The target here is a TIGR02678 family protein, and the sequence used may be only one domain of it. The binder is a 72-residue minibinder. Each structure and each outcome below is computed, the effects coming from interface scores compared between predicted complexes; nothing was measured at the bench.

The target sequence: MRIKPVPEPPADLAELAAFQRAVPLVPGSTDDCCARLRDRRDLPNRQRANDWLAFLRTLGLVRETPRGFVRADAEPTPESVRSGLREGVLFVPEALSLLRAASPAEPVTPATLLAATRESVPRHDRARDPEWERSWRDRADRLLRWLALVDLAAPVERDGDGPADGGRERGYVAGDALSDA

The starting binder sequence: SEEEELEERVEELYEELLEEAEEQLRRARRRGDRAAMREIAEMTQEVWNKFAAELPPSARNRRRFRRLMRQV

Backbone model:
């Protein structure tokens, strides 16, 4: 089953490894692991920490045991993160399909990904949140940035690429790790 | 050298394990939870044995580990 939460991507894999290291070597409860993530990674609340814990598990960076969550042995690599995203994160296969067909003239944006996946957004999420489209558009943005972190997506360069262009969504095409496959 | 880097990383893992175990035991002792203390000690021993199969701990960390386990 693919997971829904996608946290704010870190700046690089070294920072991802820092999230991994917040999870202990001796198995800890969900509450203990969330507290460590909040304290060590300055996350604003337990929900954000819990989303991170689930995401780290999905990427294979954390293991769930009968005694709690524990840090996995291997540090993150670009390939291991790509595999985790492809296999465990909701809508990544759809995003990759769109990216393979994209061009700088017609890039994939968060709106593009939402439009392609809106019928597949779980009915519960649509029914209980009247602003679900904005929530899932924000998630699509984070997902594309995760894919860019590991070179499955590449941002399209724009004229006037600065703070003043903040109303326009960033577009993406296939990254080197996707194009070379 | 690569061997020196590995030894340093493994030694850091031993130190991190002991710090975690000490913190968890302190919390369990404060709430009077002796069953949790025994579980923490057991899990710490398991992780310790896993690291020791790769590279032996320093004499300092061996003494620290024995001191920790005596608390249980």
């Amino acid at each position: 089953m693919r997971i829904k939460p996608v946290p704010e991507p870190p700046a690089d894999l070294a920072e991802l490894a820092a999230f991994q290291r917040a999870v202990p070597l001796v198995p800890g409860s969900t509450d203990d692991c969330c507290a460590r993530l909040r304290d060590r990674r300055d996350l604003p609340n337990r929900q954000r920490a819990n989303d991170w814990l689930a995401f780290l598990r999905t990427l294979g960076l954390v293991r769930e045991t009968p005694r709690g969550f524990v840090r996995a042995d291997a540090e993150p690599t670009p390939e291991s993160v790509r595999s985790g995203l492809r296999e465990g994160v909701l809508f990544v296969p759809e995003a990759l399909s769109l990216l393979r067909a994209a061009s700088p003239a017609e890039p994939v944006t968060p709106a593009t990904l939402l439009a392609a996946t809106r019928e597949s957004v779980p009915r519960h999420d649509r029914a209980r949140d009247p602003e679900w489209e904005r929530s899932w558009r924000d998630r699509a943005d984070r997902l594309l940035r995760w894919l860019a972190l590991v070179d499955l997506a590449a941002p399209v360069e724009r004229d006037g690429d600065g703070p003043a262009d903040g109303g326009r969504e960033r577009g993406y095409v296939a990254g080197d790790a996707l194009s070379d496959a | 050298s690569e061997e020196e880097e590995l030894e340093e990383r493994v030694e850091e893992l031993y130190e991190e394990l002991l710090e975690e175990a000490e913190e968890q035991l302190r919390r369990a002792r404060r709430r009077g939870d002796r069953a949790a203390m025994r579980e923490i000690a057991e899990m710490t021993q398991e992780v310790w044995n896993k690291f020791a199969a790769e590279l032996p701990p320093s004499a300092r960390n061996r003494r620290r580990f024995r001191r920790l386990m005596r608390q249980v």

The starting design set two helices against a patch of the target made of a loop, Pro24 to Gly28, and a ring of arginines around it. From the binder's first helix, Glu16 and Leu17 packed on the target's Leu25, and Glu16 also formed a salt bridge with the target's Arg71. Glu20, one turn further on, packed on Pro24 and Leu25, hydrogen-bonded to the backbone of Leu25 and Val26, and formed salt bridges with Arg36 and Arg71. From the second helix, Met43 packed on Val26, Pro27 and Arg67, Glu46 paired with Arg67, Phe51 packed on Leu25, and Lys50 paired with Asp73 while lying near the like-charged Arg63.

The first mutant had aspartate in place of Glu20, on the first helix. Predicted binding was greatly improved, and the mutation was carried forward. The shorter acid kept its charge but made fewer contacts itself: packing on Pro24, one backbone hydrogen bond to Leu25, and the salt bridge with Arg36. Around it, the binder's Glu23 gained a salt bridge with Arg36, and its Arg27 packed on the target's Asp32. The gain may therefore lie in how the neighbors settled rather than in residue 20 alone.

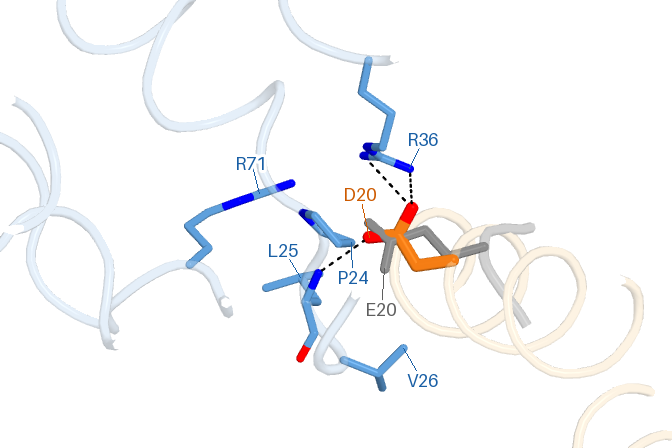
Aspartate (orange) in place of the binder's Glu20 (gray), with the target's Pro24, Leu25, Val26, Arg36 and Arg71 in blue. Dashes in these pictures mark polar contacts in a single prediction; only those that persist from model to model count as bonds in the text.

Next came a double mutant, with valine in place of Glu16 and tyrosine in place of Asp20. It was predicted to bind far worse, and the parent sequence stood. The parent's two acids had paired with Arg71 and Arg36; with both gone, the model found no docking it could trust. Losing two negative charges beside arginines is a likely reason, though the pair cannot be split.

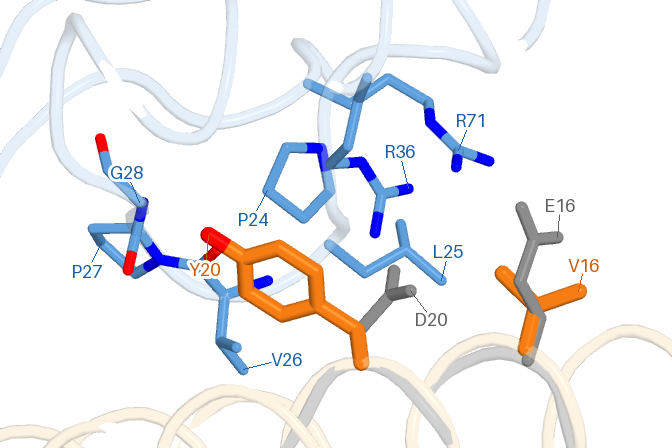
Valine in place of Glu16 and tyrosine in place of Asp20, laid onto the earlier design's pose, near the target's Leu25, Arg36 and Arg71.

Aspartate in place of Glu16 was then tried alone. This mutant scored below the parent sequence and was dropped. Aspartate still packed on the target's Leu25 and still paired with Arg71, and the binder's Met43 even gained packing on Val26. The listed contacts do not explain the loss.

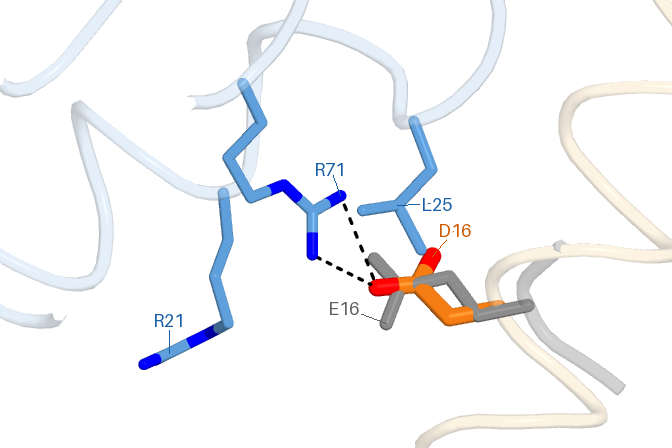
Aspartate in place of the binder's Glu16, with the target's Arg21, Leu25 and Arg71.

The following mutant combined leucine in place of Glu16 with methionine in place of Thr44, a second-helix residue that had only grazed the target's Val26. Predicted binding was greatly reduced, and neither mutation was kept. No reliable interface was predicted. Leucine cannot pair with Arg71 as glutamate did, which may have contributed, but the methionine's share is unknown.

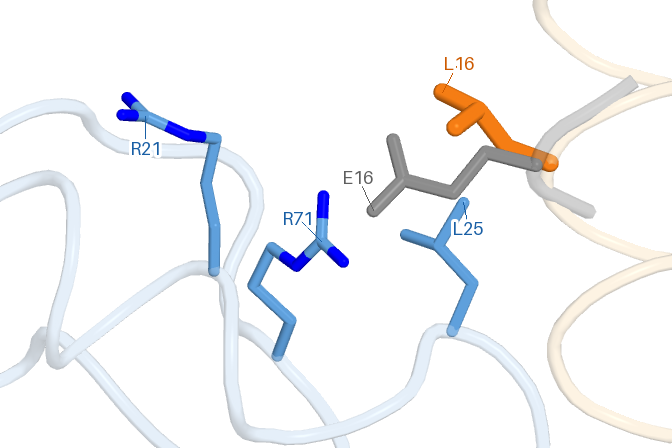
Leucine in place of the binder's Glu16, with the target's Arg21, Leu25 and Arg71.

Arginine in place of Glu42, on the second helix, left predicted binding essentially unchanged, so the parent sequence was retained. Glu42 had made only slight contact with the target's Arg67, and the new arginine had no lasting contact at all. Met43 lost its packing on Arg67. With so little resting on Glu42 in this parent, a small effect is unsurprising.

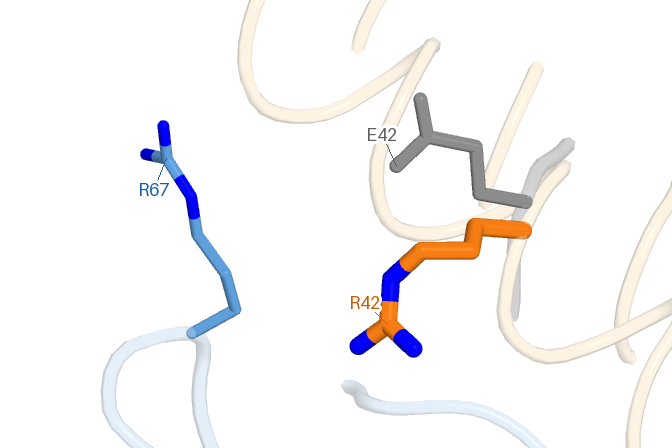
Arginine in place of the binder's Glu42, with the target's Arg67.

In the next mutant, arginine took the place of Glu23 on the first helix. It was predicted to bind worse, and Glu23 stayed. The glutamate had formed a salt bridge with the target's Arg36; the replacement put a second positive charge near it, and repulsion probably accounts for at least part of the loss.

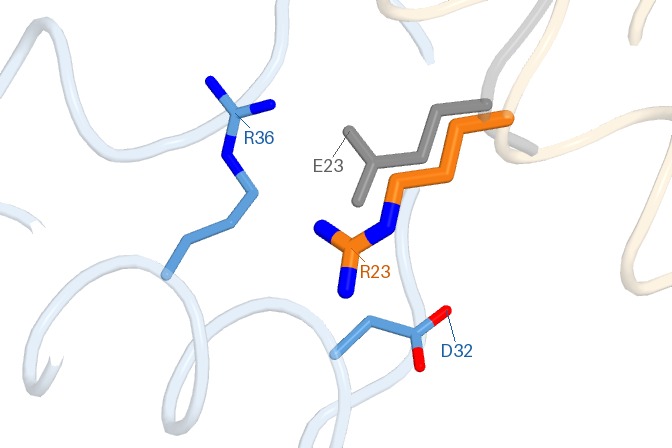
Arginine in place of the binder's Glu23, with the target's Asp32 and Arg36.

Two first-helix mutations then came together, phenylalanine in place of Leu13 and glycine in place of Asp20. Predicted binding was reduced, and the parent sequence was kept. Phe13 packed on the target's Leu25, which Leu13 had only brushed, but Glu16 lost its own packing there. Gly20, with no side chain to offer, gave up the salt bridge with Arg36 and the hydrogen bond to Leu25. Gln24 gained hydrogen bonds to the backbone of Val26 and Pro27, evidently not enough to compensate.

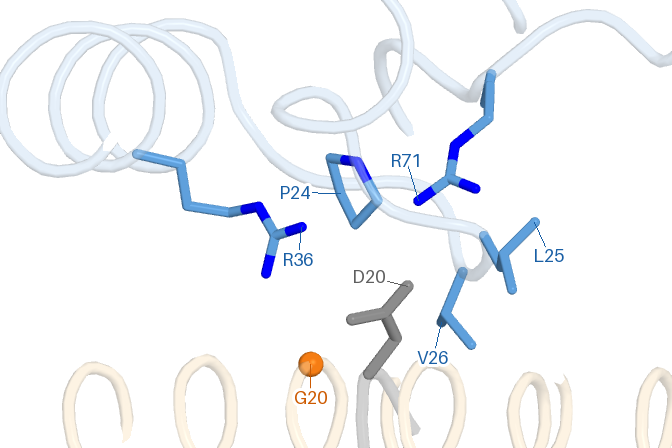
Glycine in place of the binder's Asp20, with the target's Pro24, Leu25, Val26, Arg36 and Arg71.

Phenylalanine in place of Leu13 was also tested by itself. This mutant too scored below the parent sequence, so Leu13 remained. The ring packed on the target's Leu25 more fully than leucine had, yet the prediction worsened. Its extra bulk may have been hard to fit, but the contacts do not show that. The result does mean that phenylalanine alone was unfavorable, leaving the glycine's effect in the previous mutant unresolved.

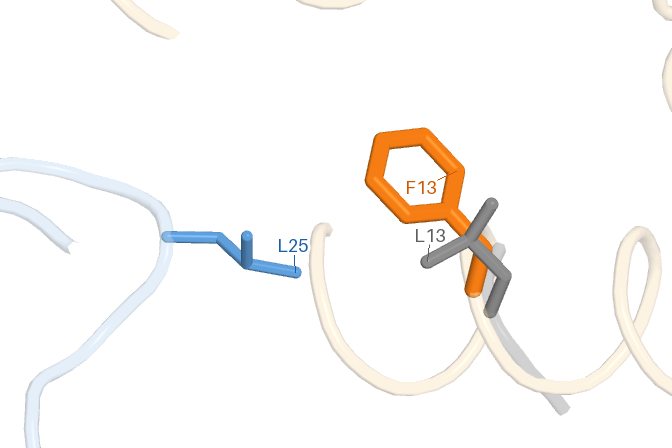
Phenylalanine in place of the binder's Leu13, with the target's Leu25.

Arginine in place of Gln24, on the first helix, came next. Predicted binding was improved, and this mutant became the parent sequence. Gln24 had packed on the target's Val26; Arg24 did so too, and its side chain added hydrogen bonds to the backbone of Val26 and Pro27. Leu13, Met43 and Val47 also gained packing on the loop. There were costs: Arg24 lay near the like-charged Arg36, Glu23 lost its salt bridge there, and Asp20 lost its contacts with Pro24 and Leu25. The new hydrogen bonds and packing plausibly outweighed them.

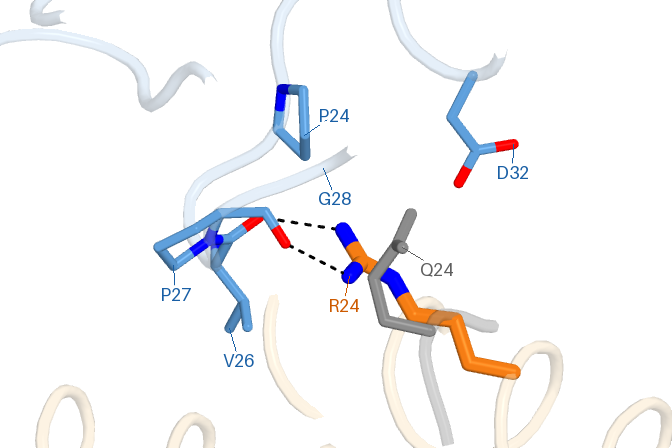
Arginine in place of the binder's Gln24, with the target's Pro24, Val26, Pro27, Gly28 and Asp32.

On the second helix, arginine in place of Glu46 gave a mutant predicted to bind worse, and it was set aside. Glu46 had formed a salt bridge with the target's Arg67, while the arginine found no stable partner. Two positive charges would be expected to repel each other here.

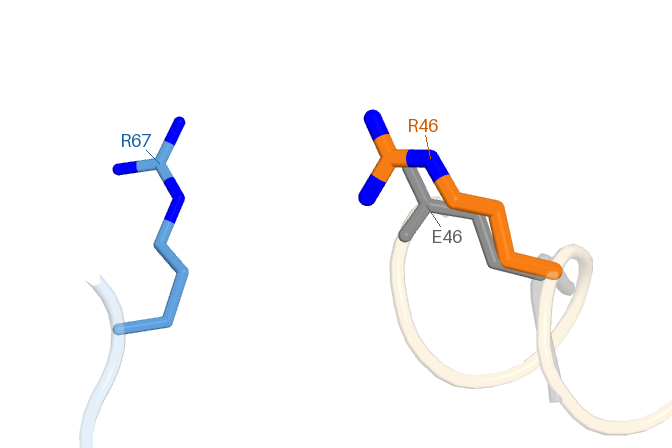
Arginine in place of the binder's Glu46, with the target's Arg67.

Tyrosine in place of Leu17, in the first helix, was predicted to bind far worse, and the leucine was kept. Leu17 had packed on the target's Leu25. With tyrosine, the model no longer gave a dependable pose, perhaps because the larger, more polar side chain did not suit that greasy contact.

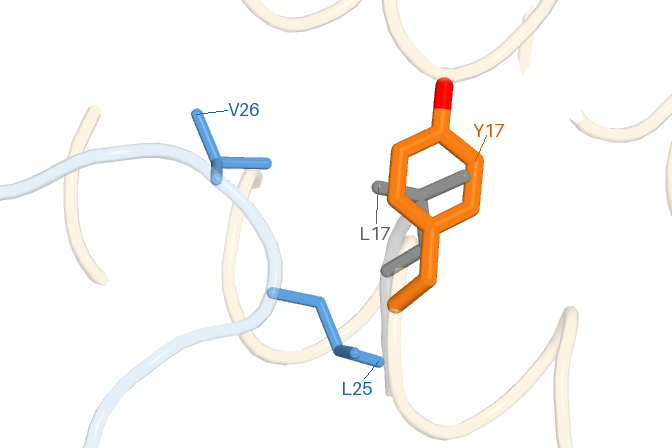
Tyrosine in place of the binder's Leu17, with the target's Leu25 and Val26.

The next mutant carried two neighboring second-helix mutations, leucine in place of Glu39 and leucine in place of Ile40. Predicted binding was improved, and both entered the parent sequence. Glu39 had formed a salt bridge with the target's Arg67; Leu39 instead packed on that residue. Ile40 had no lasting contact, and Leu40 touched Val26 only lightly. Packing against the arginine's carbon chain could have made up for the lost charge pair, but the two mutations were never separated.

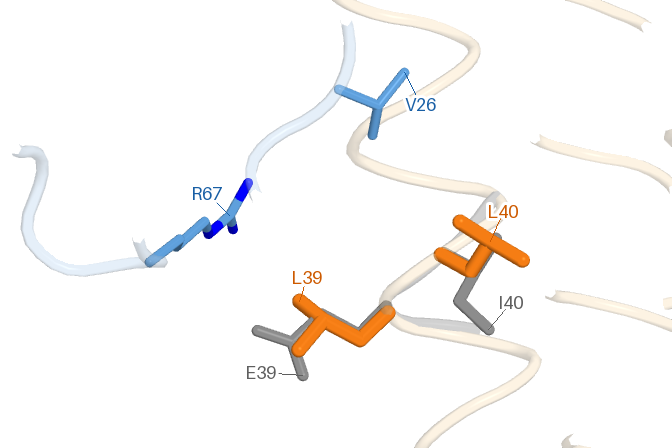
Leucine in place of the binder's Glu39 and of its Ile40, with the target's Val26 and Arg67.

Glutamine in place of Glu16 then scored below the parent sequence and was not kept. The glutamate's packing on the target's Leu25 and its salt bridge with Arg71 gave way to a hydrogen bond with Arg71. Glutamine is nearly the same size but uncharged, so the weaker pairing is a reasonable explanation.

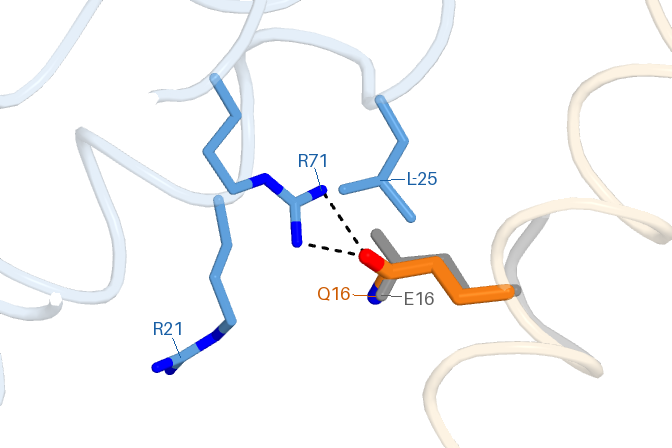
Glutamine in place of the binder's Glu16, with the target's Arg21, Leu25 and Arg71.

Tyrosine in place of Arg24 was combined with isoleucine in place of Val47 on the second helix. Predicted binding was greatly reduced, and the parent sequence was unchanged. Tyr24 packed broadly, on the target's Pro24, Val26, Gly28 and Asp32, but lost the hydrogen bonds to the backbone of Val26 and Pro27. Ile47 packed on Val26 just as Val47 had. The lost hydrogen bonds are a plausible cause, though the paired mutations leave it open.

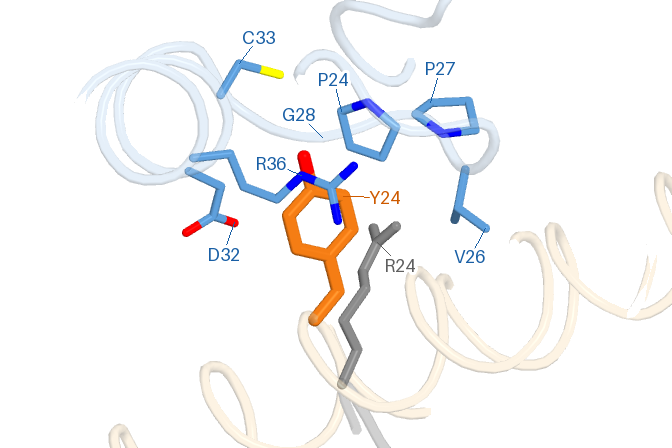
Tyrosine in place of the binder's Arg24, with the target's Pro24, Val26, Pro27, Gly28, Asp32, Cys33 and Arg36.

Tyrosine in place of Glu46 was also predicted to bind far worse, and the glutamate stayed. Tyr46 made no stable contact, and the salt bridge from Glu46 to the target's Arg67 disappeared. So did the one that Glu42 now made to the same arginine. An uncharged ring could not replace that pairing.

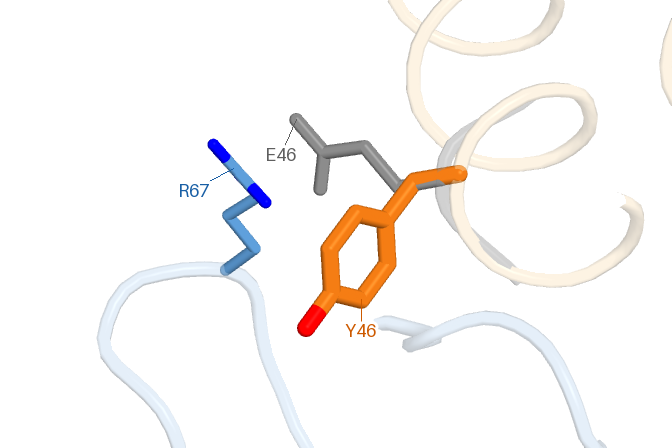
Tyrosine in place of the binder's Glu46, with the target's Arg67.

Threonine in place of Val47 left predicted binding about the same, and the valine was retained. Both side chains packed on the target's Val26. They are similar in size, which may be why the swap was tolerated.

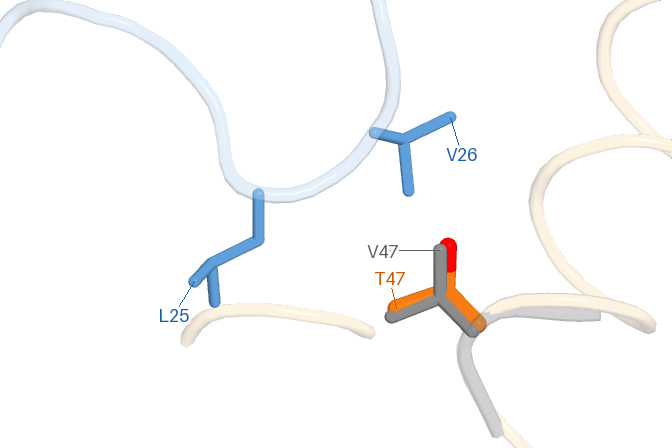
Threonine in place of the binder's Val47, with the target's Leu25 and Val26.

The last mutant joined glutamine in place of Glu42 with phenylalanine in place of Glu46. It was predicted to bind worse, and neither mutation was adopted. Both glutamates had formed salt bridges with the target's Arg67, and neither replacement held a stable contact. Losing the negative charge probably mattered, but the two contributions cannot be divided.

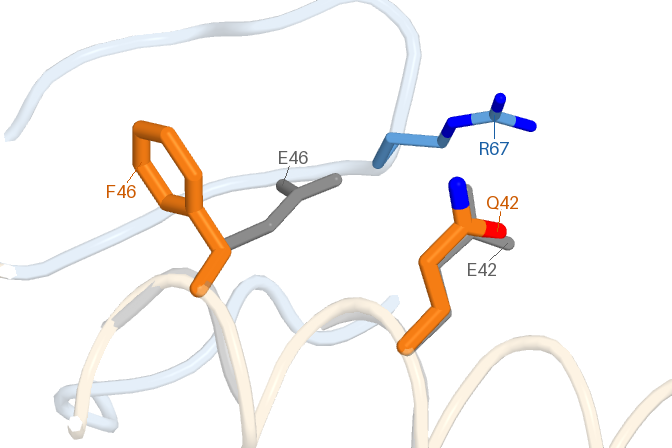
Glutamine in place of the binder's Glu42 and phenylalanine in place of its Glu46, with the target's Arg67.

The best design was therefore the mutant with Asp20, Arg24, Leu39 and Leu40, predicted to bind far better than the starting sequence.

The final binder sequence: SEEEELEERVEELYEELLEDAEERLRRARRRGDRAAMRLLAEMTQEVWNKFAAELPPSARNRRRFRRLMRQV

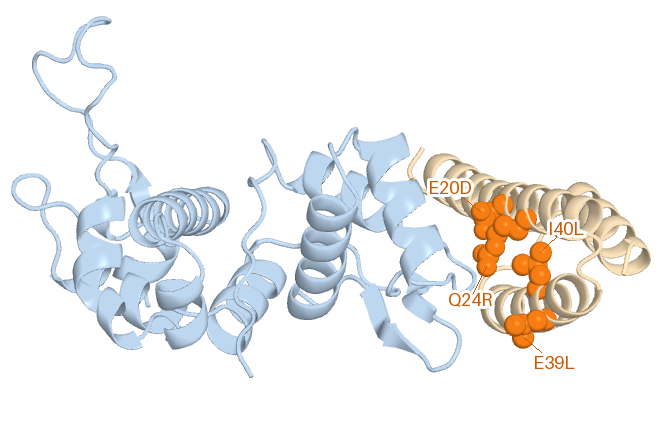
The whole final complex, target in pale blue and binder in pale orange, with the side chains that differ from the start as orange spheres.

Taken together, the predictions favor a binder that matches this target's mix of greasy loop and positive rim. Leu25 and Val26 want compact nonpolar partners: Leu13 and Leu17 did better than the aromatics tried there, while position 47 accepted threonine as readily as valine. The arginines want acids. Glutamate was the best choice tried at 16, facing Arg71, where even aspartate fell short, and at 46, facing Arg67. Aspartate was preferred to glutamate at 20, near Arg36. Glu23 was better than arginine in the parent where it was tested. Position 42 is less certain, since arginine was neutral there early on and glutamine was tried only alongside a change at 46.

Position 24 favors a long side chain that can hydrogen-bond to the loop's backbone, and arginine served well despite its proximity to Arg36. Not every position near an arginine needs a charge, either: leucine at 39, together with leucine at 40, was predicted to help by packing on Arg67. What the predictions advise against is removing the acids at 16 or 46, or placing bulky aromatics at 13 or 17. More contact alone did not guarantee a better score.